The site posed a mixed chemical problem: a binder had to cover nonpolar side chains spread over strands and loops while also accommodating exposed backbone groups, histidines and positive charges. The target was an MmcQ-like protein from Frondihabitans.

Target sequence: MEQDAALDFCTNRPAAELKHPFGFETAVFTVRGKVFAIVPLDSDQASITLKCSPPDAEELVREHDAVTPGYHMNKRHWITVELDGSLPEGLEADLIDESYRLVIATLPKAQRPVA

The starting design was a 72-residue minibinder that met it through its second and third helices: QSYKKIFKAAKELVKTTKISKKAKELMLKSLEFYAEQFEDFYDFDDDDDEDEEEAEEDLLSFIDDLFKKYFR

Here is the predicted structure of the unmutated complex.
């Protein structure tokens, strides 16, 4: 998945908002004010930082060189995924979907976006 | 909690730092956003003691990185 495709995928999540709180070189995607994806725009290697369940995060970091623990975030719940083409087809999109799902699960039901 | 005091102290430090008004605005925006997300990022409900220590270390690292970015 290319950086542009990852940005489009995040943009197309229900009620997703793109913000630049850390400067224009970093795209931050929120839903109802809560972050579900962070995309650095100026790095040599495209990457995306996502929320992940602790068992899945542990397995992904162990199984893939392209997956590392999140930075400035709980390393058991956040991963950084390099978009270097090494991951199985569709995994990157699935991880973005899962991050979004985990974040909206923390919202009161009345505030959750309806797809 | 101690991280709230650290955020408050960091905001005051930015306000008194000899940098441009624009740089102060960008640094304060970054600090306020990170503060808003902080409890979501660290999920204090599950592993309170270890998560709190990790969270404080990351907060101090974030502040150091922020000053390195804007303080020249």
């Amino acid at each position: 998945m290319e950086q542009d495709a990852a940005l489009d995928f995040c943009t197309n999540r229900p009620a997703a908002e793109l913000k630049h709180p850390f400067g224009f070189e970093t795209a931050v995607f929120t839903v109802r004010g809560k972050v579900f994806a962070i995309v650095p725009l100026d790095s040599d290697q495209a990457s995306i930082t996502l929320k992940c369940s602790p068992p899945d995060a542990e397995e992904l970091v162990r199984e893939h060189d392209a997956v590392t623990p999140g930075y400035h975030m709980n390393k058991r719940h956040w991963i950084t995924v390099e978009l270097d083409g090494s991951l199985p087809e569709g995994l990157e999109a699935d991880l973005i979907d899962e991050s979004y799902r985990l974040v909206i699960a923390t919202l009161p039901k009345a505030q959750r976006p309806v797809a | 909690q101690s991280y709230k005091k650290i955020f408050k102290a960091a905001k005051e430090l930015v306000k008194t730092t000899k940098i441009s008004k624009k740089a102060k605005e960008l640094m304060l925006k970054s600090l306020e956003f990170y503060a808003e997300q902080f409890e979501d990022f660290y999920d204090f409900d599950d592993d309170d003691d270890e998560d709190e220590e990790e969270a404080e270390e990351d907060l101090l690292s974030f502040i150091d990185d922020l000053f390195k970015k804007y303080f020249r």

Nothing was measured in a laboratory; every structure and outcome came from computational prediction. Each candidate carried one swap in the binder and was compared with the parent, the best design up to that point.

Lys29Gln changed a second-helix lysine that rested against the target's Pro21. Predicted binding was essentially unchanged, and the lysine was kept. The glutamine still touched Pro21 and added hydrogen bonds to the target backbone at His20 and Pro21, while binder Ser61 lost its bond to target Tyr71. The gains and losses may have canceled.

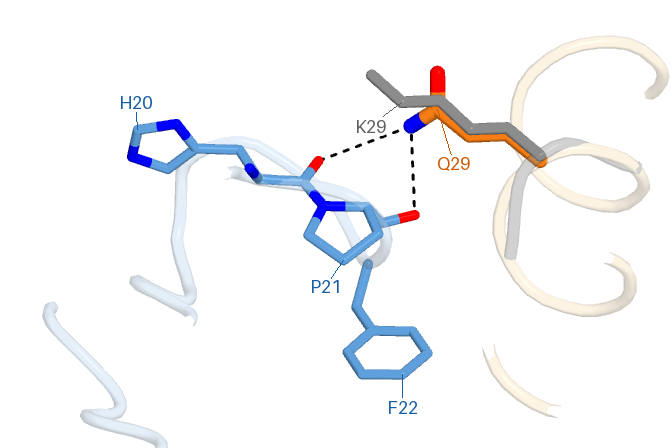
Lys29Gln beside target His20, Pro21 and Phe22, with the old side chain gray, the new one orange and target residues blue. Here and below, any dashes link polar atoms that lie close in one sampled model; a bond that most other predictions lack is treated as absent in the text.

Tyr42Gln replaced a second-helix tyrosine that lay across target His72, Met73 and Asn74 and hydrogen-bonded to that loop's backbone. The calculation favored this candidate, which became the parent. Gln42 kept the His72 bond and Met73 contact and bonded to Asn74 through its own backbone. Binder Asp43 now reached target His77, although binder Glu54 let go of target Lys75. A slimmer side chain may have let this stretch settle against the loop.

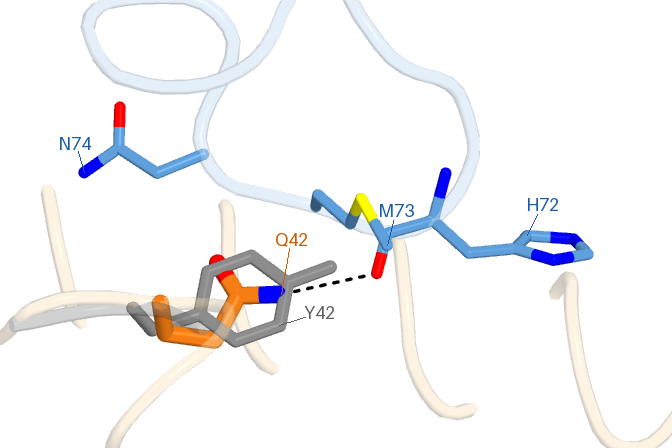
Tyr42Gln with target His72, Met73 and Asn74.

Tyr34Gln made the same exchange at a second-helix tyrosine that leaned on target His72 and bonded to its backbone. The candidate was predicted to bind far more weakly and was dropped. It could not be placed reliably on the target, so its contacts were unknown, but the ring probably gave support that an amide could not.

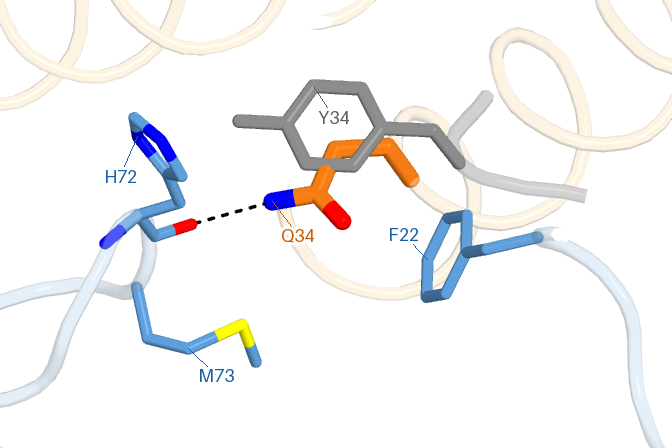
Tyr34Gln near target Phe22, His72 and Met73.

In the third helix, Asp51Glu lengthened an acid that formed a salt bridge with target Arg76. The calculation was indifferent, so the aspartate stayed. Glutamate preserved the bridge and also lay against the arginine, suggesting that either length served.

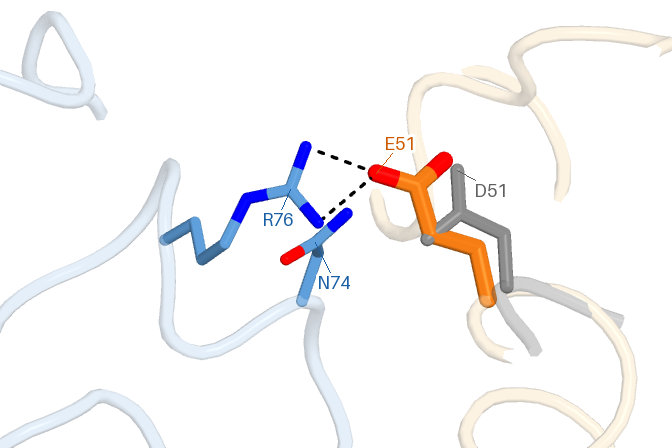
Asp51Glu with target Asn74 and Arg76.

Phe62Asn put a small amide in place of a third-helix ring that touched target Phe22 and His72. The swap was predicted to diminish binding greatly and was discarded. No dependable bound arrangement emerged; loss of nonpolar cover over those target rings was a plausible cause.

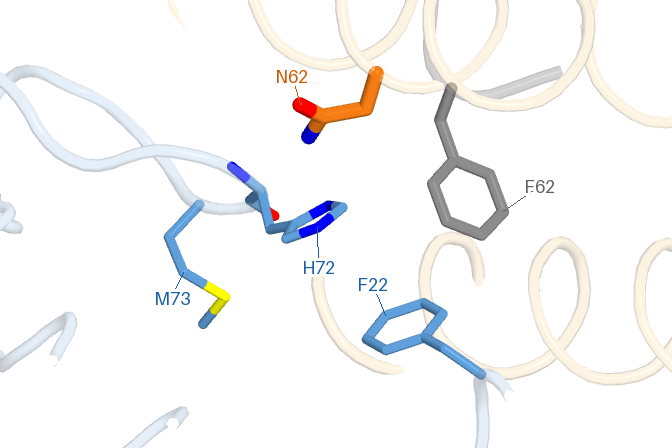
Phe62Asn near target Phe22, His72 and Met73.

Asp58Val altered a third-helix aspartate that contacted target His72 and formed a salt bridge with target Lys75. This candidate was expected to be a weaker binder, and the parent stood. Valine still touched His72, but the bridge disappeared, as did hydrogen bonds from binder Gln42 and Ser61 to that histidine. The nonpolar, branched side chain seemed to unsettle the surrounding polar network.

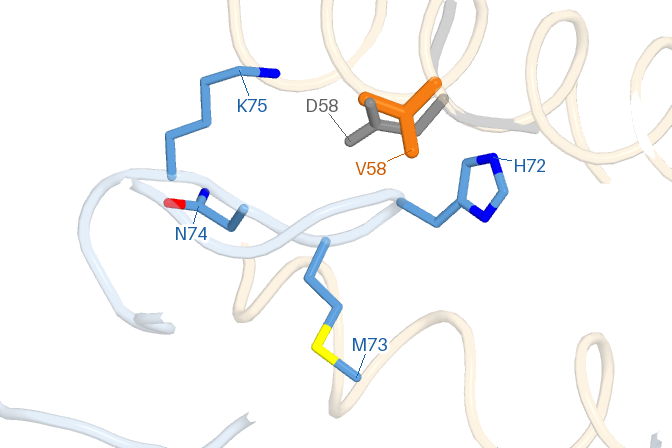
Asp58Val with target His72, Met73, Asn74 and Lys75.

Arg72Gln changed the binder's C-terminal residue, which had no persistent contact with the target. Predicted binding stayed level, and the swap was not retained. Glutamine found no lasting partner either, as might be expected outside the interface.

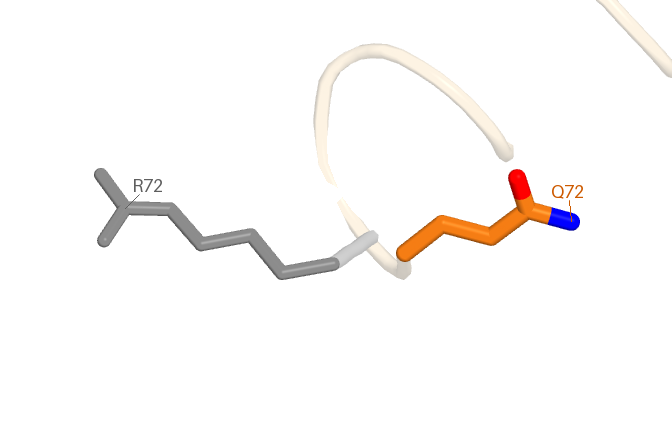
Arg72Gln, with no target residue near enough to draw.

Phe41Tyr added a hydroxyl to a second-helix ring nestled among target Val35, Met73 and Trp78, at a position whose backbone bonded to target Asn74 and Trp78. The calculation strongly disfavored it, and phenylalanine remained. Tyrosine kept the same nonpolar neighbors but lost the Asn74 bond, and binder Gln42 and Ser61 lost their bonds to target His72. Fitting a hydroxyl into this greasy spot probably shifted the binder against the loop.

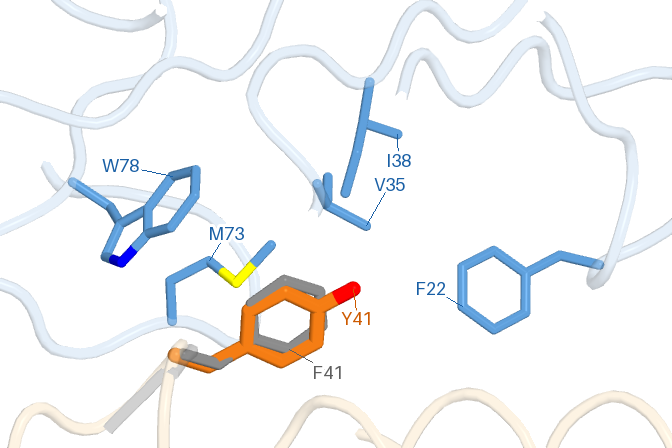
Phe41Tyr among target Phe22, Val35, Ile38, Met73 and Trp78.

Phe62Val offered a small nonpolar replacement for the ring lying against target Phe22 and His72. Much weaker binding was predicted, and the candidate was set aside. As with asparagine, its position on the target was uncertain. Hydrophobicity alone appeared insufficient here without the ring's size or shape.

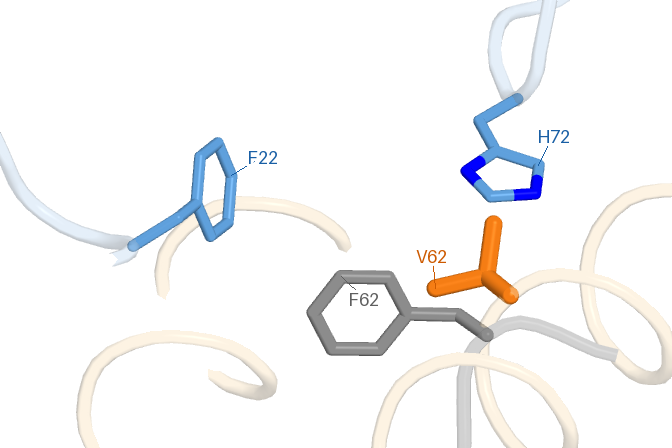
Phe62Val beside target Phe22 and His72.

Asp43Asn neutralized a residue in the loop after the binder's second helix, where it touched and hydrogen-bonded to target His77. The swap was predicted to boost binding and joined Gln42 in the parent. Asparagine kept those contacts and added a hydrogen bond to target Lys51, while binder Asp58 gained contact with target Met73. An amide, able to donate as well as accept hydrogen bonds, may have fitted this acid-rich binder segment better.

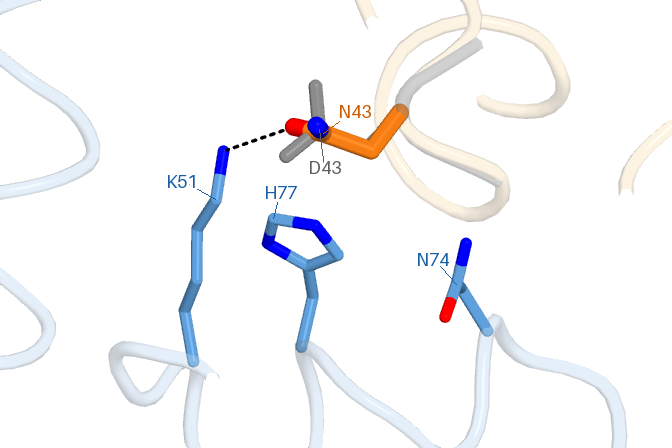
Asp43Asn with target Lys51, Asn74 and His77.

Phe33Met substituted a flexible chain for a second-helix ring spanning target Pro21, Phe22, Val28 and Val35. The result was expected to be a far weaker binder and was not kept. Methionine reached only Pro21, apparently leaving most of this nonpolar patch uncovered.

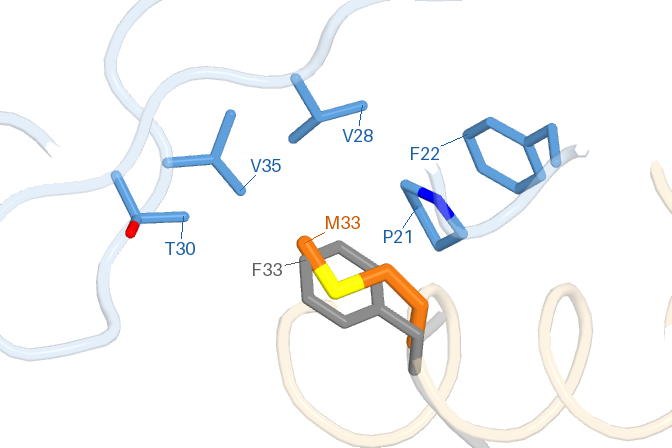
Phe33Met facing target Pro21, Phe22, Val28, Thr30 and Val35.

Asp58Thr revisited the aspartate that now touched target His72 and Met73, bonded to the Met73 backbone and paired with Lys75. It was disfavored by the calculation, leaving the parent unchanged. Threonine kept the packing but neither polar link, and binder Gln42 and Ser61 again lost their bonds to target His72. Branching close to the backbone, shared with valine, may have been the difficulty.

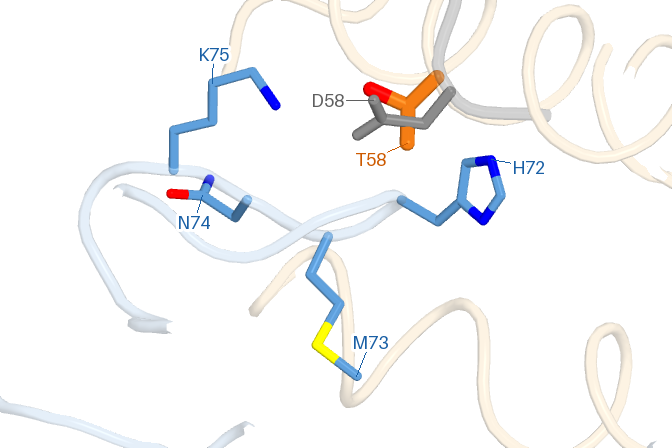
Asp58Thr beside target His72, Met73, Asn74 and Lys75.

Asp58Asn exchanged that same aspartate, with its links to target His72, Met73 and Lys75, for the corresponding amide. This candidate was predicted to bind more tightly and became the parent. Asparagine preserved the packing and the Met73 backbone bond, and held Lys75 by a hydrogen bond; binder Glu54 also regained its bond to the Lys75 backbone. Shape and hydrogen bonding therefore seemed to matter more here than charge.

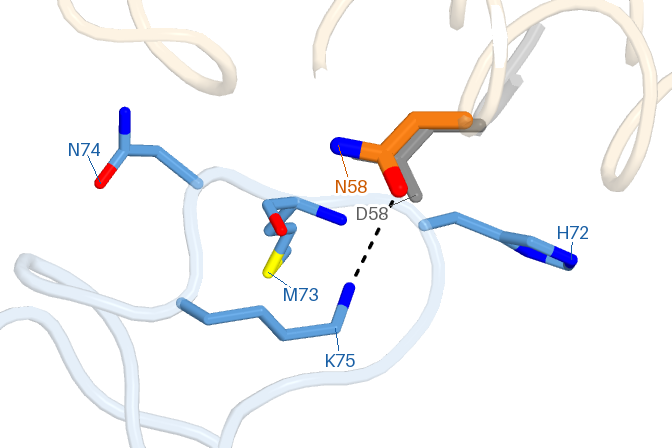
Asp58Asn with target His72, Met73, Asn74 and Lys75.

Phe33Trp enlarged the ring that covered target Pro21, Phe22, Val28 and Val35. Predicted binding fell sharply, so the swap was abandoned. Tryptophan missed Val35, and binder Ser30 and Gln37 lost their bonds to the target backbone at Pro21 and Gly33, respectively. Together with the methionine result, this suggested a patch closely matched to a phenyl ring.

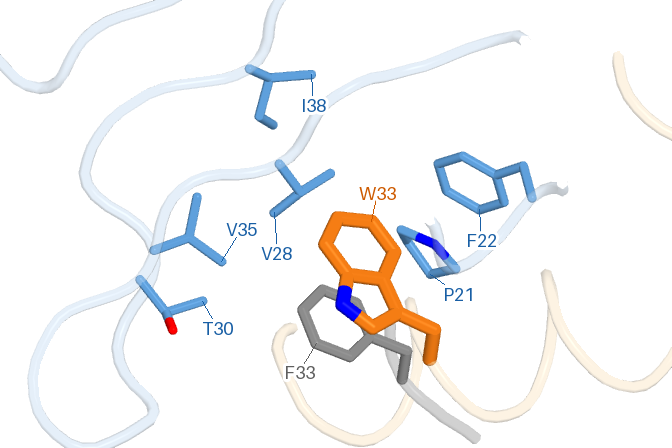
Phe33Trp facing target Pro21, Phe22, Val28, Thr30, Val35 and Ile38.

Glu54His replaced a third-helix glutamate that bonded to the backbone of target Lys75 and formed a salt bridge with target Arg76. The calculation disfavored the swap, and glutamate stayed. Histidine made no lasting target contact, perhaps for lack of reach and negative charge. Binder Asp48 paired with Arg76 instead, apparently without making up the loss.

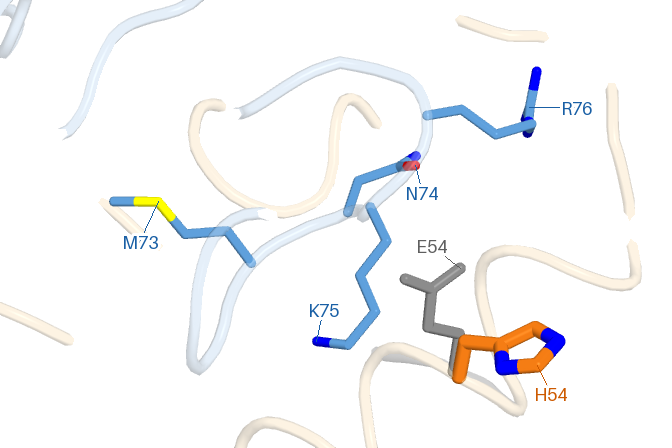
Glu54His near target Met73, Asn74, Lys75 and Arg76.

Glu54Lys reversed the charge of the same partner of target Lys75 and Arg76. It was predicted to diminish binding and was left out. Lysine did not engage the target, binder Asp48 again took over Arg76, and binder Asn58 lost its Lys75 bond. Repulsion may have contributed, but the missing glutamate contacts could account for both results at this position.

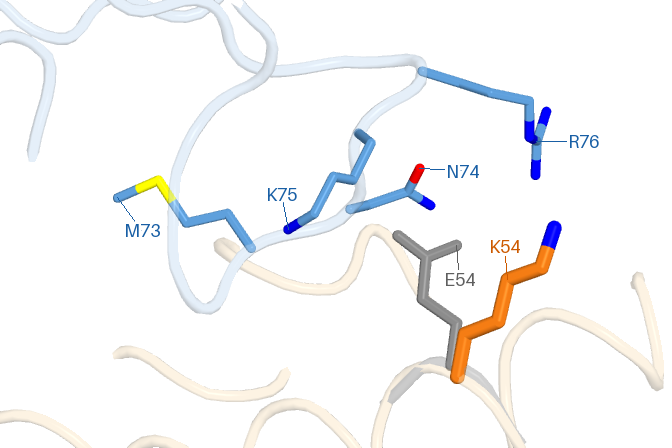
Glu54Lys near target Met73, Asn74, Lys75 and Arg76.

Asp40Gln removed the charge from a second-helix residue that formed a salt bridge with target Lys34. The candidate was expected to bind about as well as the parent, which was retained. Glutamine lay against target Lys34 and Trp78, and the backbone of binder Asp49 bonded to target Arg76, possibly offsetting the lost bridge.

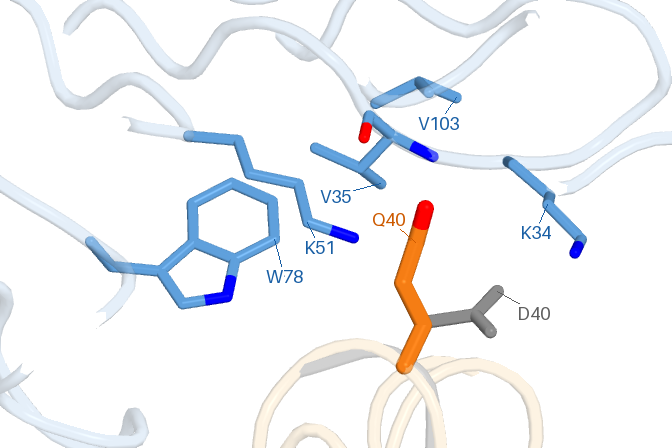
Asp40Gln with target Lys34, Val35, Lys51, Trp78 and Val103.

Asp65Ile changed a third-helix aspartate that hydrogen-bonded to target Tyr71 and His72 and rested on the latter. Weaker binding was predicted, and the swap was not adopted. Isoleucine only grazed His72, and its inability to form side-chain hydrogen bonds was the likely cost.

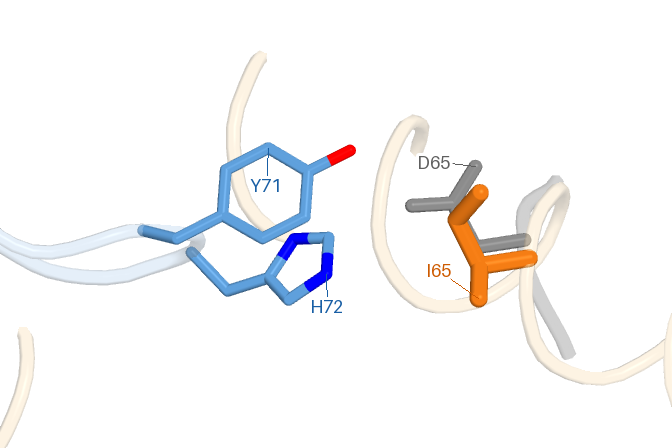
Asp65Ile beside target Tyr71 and His72.

The best design overall combined Tyr42Gln, Asp43Asn and Asp58Asn. It had a confidently modelled interface and was predicted to bind far more tightly than the starting design.

Final sequence: QSYKKIFKAAKELVKTTKISKKAKELMLKSLEFYAEQFEDFQNFDDDDDEDEEEAEENLLSFIDDLFKKYFR

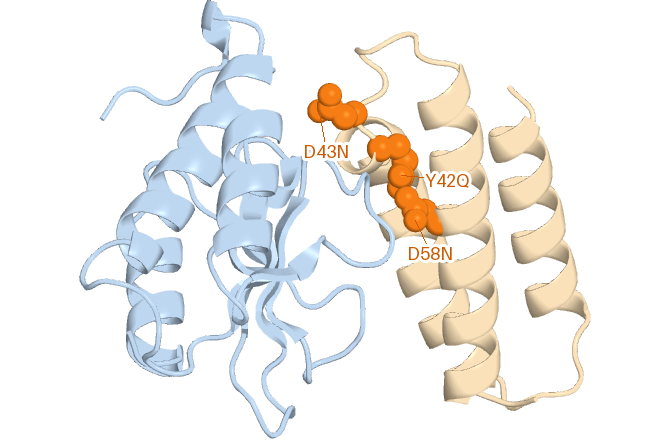
The final complex, with the target pale blue, the binder pale orange and the side chains that differ from the start as orange spheres.

The predictions favored a binder built around aromatic anchors: Phe33 over target Pro21, Phe22, Val28 and Val35; Tyr34 on target His72; Phe41 among target Val35, Met73 and Trp78; and Phe62 against target Phe22 and His72. Every replacement tried at these positions was strongly disfavored, even an added hydroxyl.

Along the target loop from His72 to His77, the calculation preferred neutral amides at binder positions 42, 43 and 58. Asn43's bond to target Lys51 did not persist in the final model, making target His77 its steadier partner. Acids remained preferable to the alternatives tried at binder Glu54, facing target Lys75 and Arg76, and binder Asp65, facing target Tyr71 and His72. Binder positions 29, 40, 51 and 72 each tolerated the one polar swap tested. The changes to avoid, by these predictions, were reshaping the aromatic anchors, putting valine or threonine at 58, and giving up the polar contacts at 54 or 65.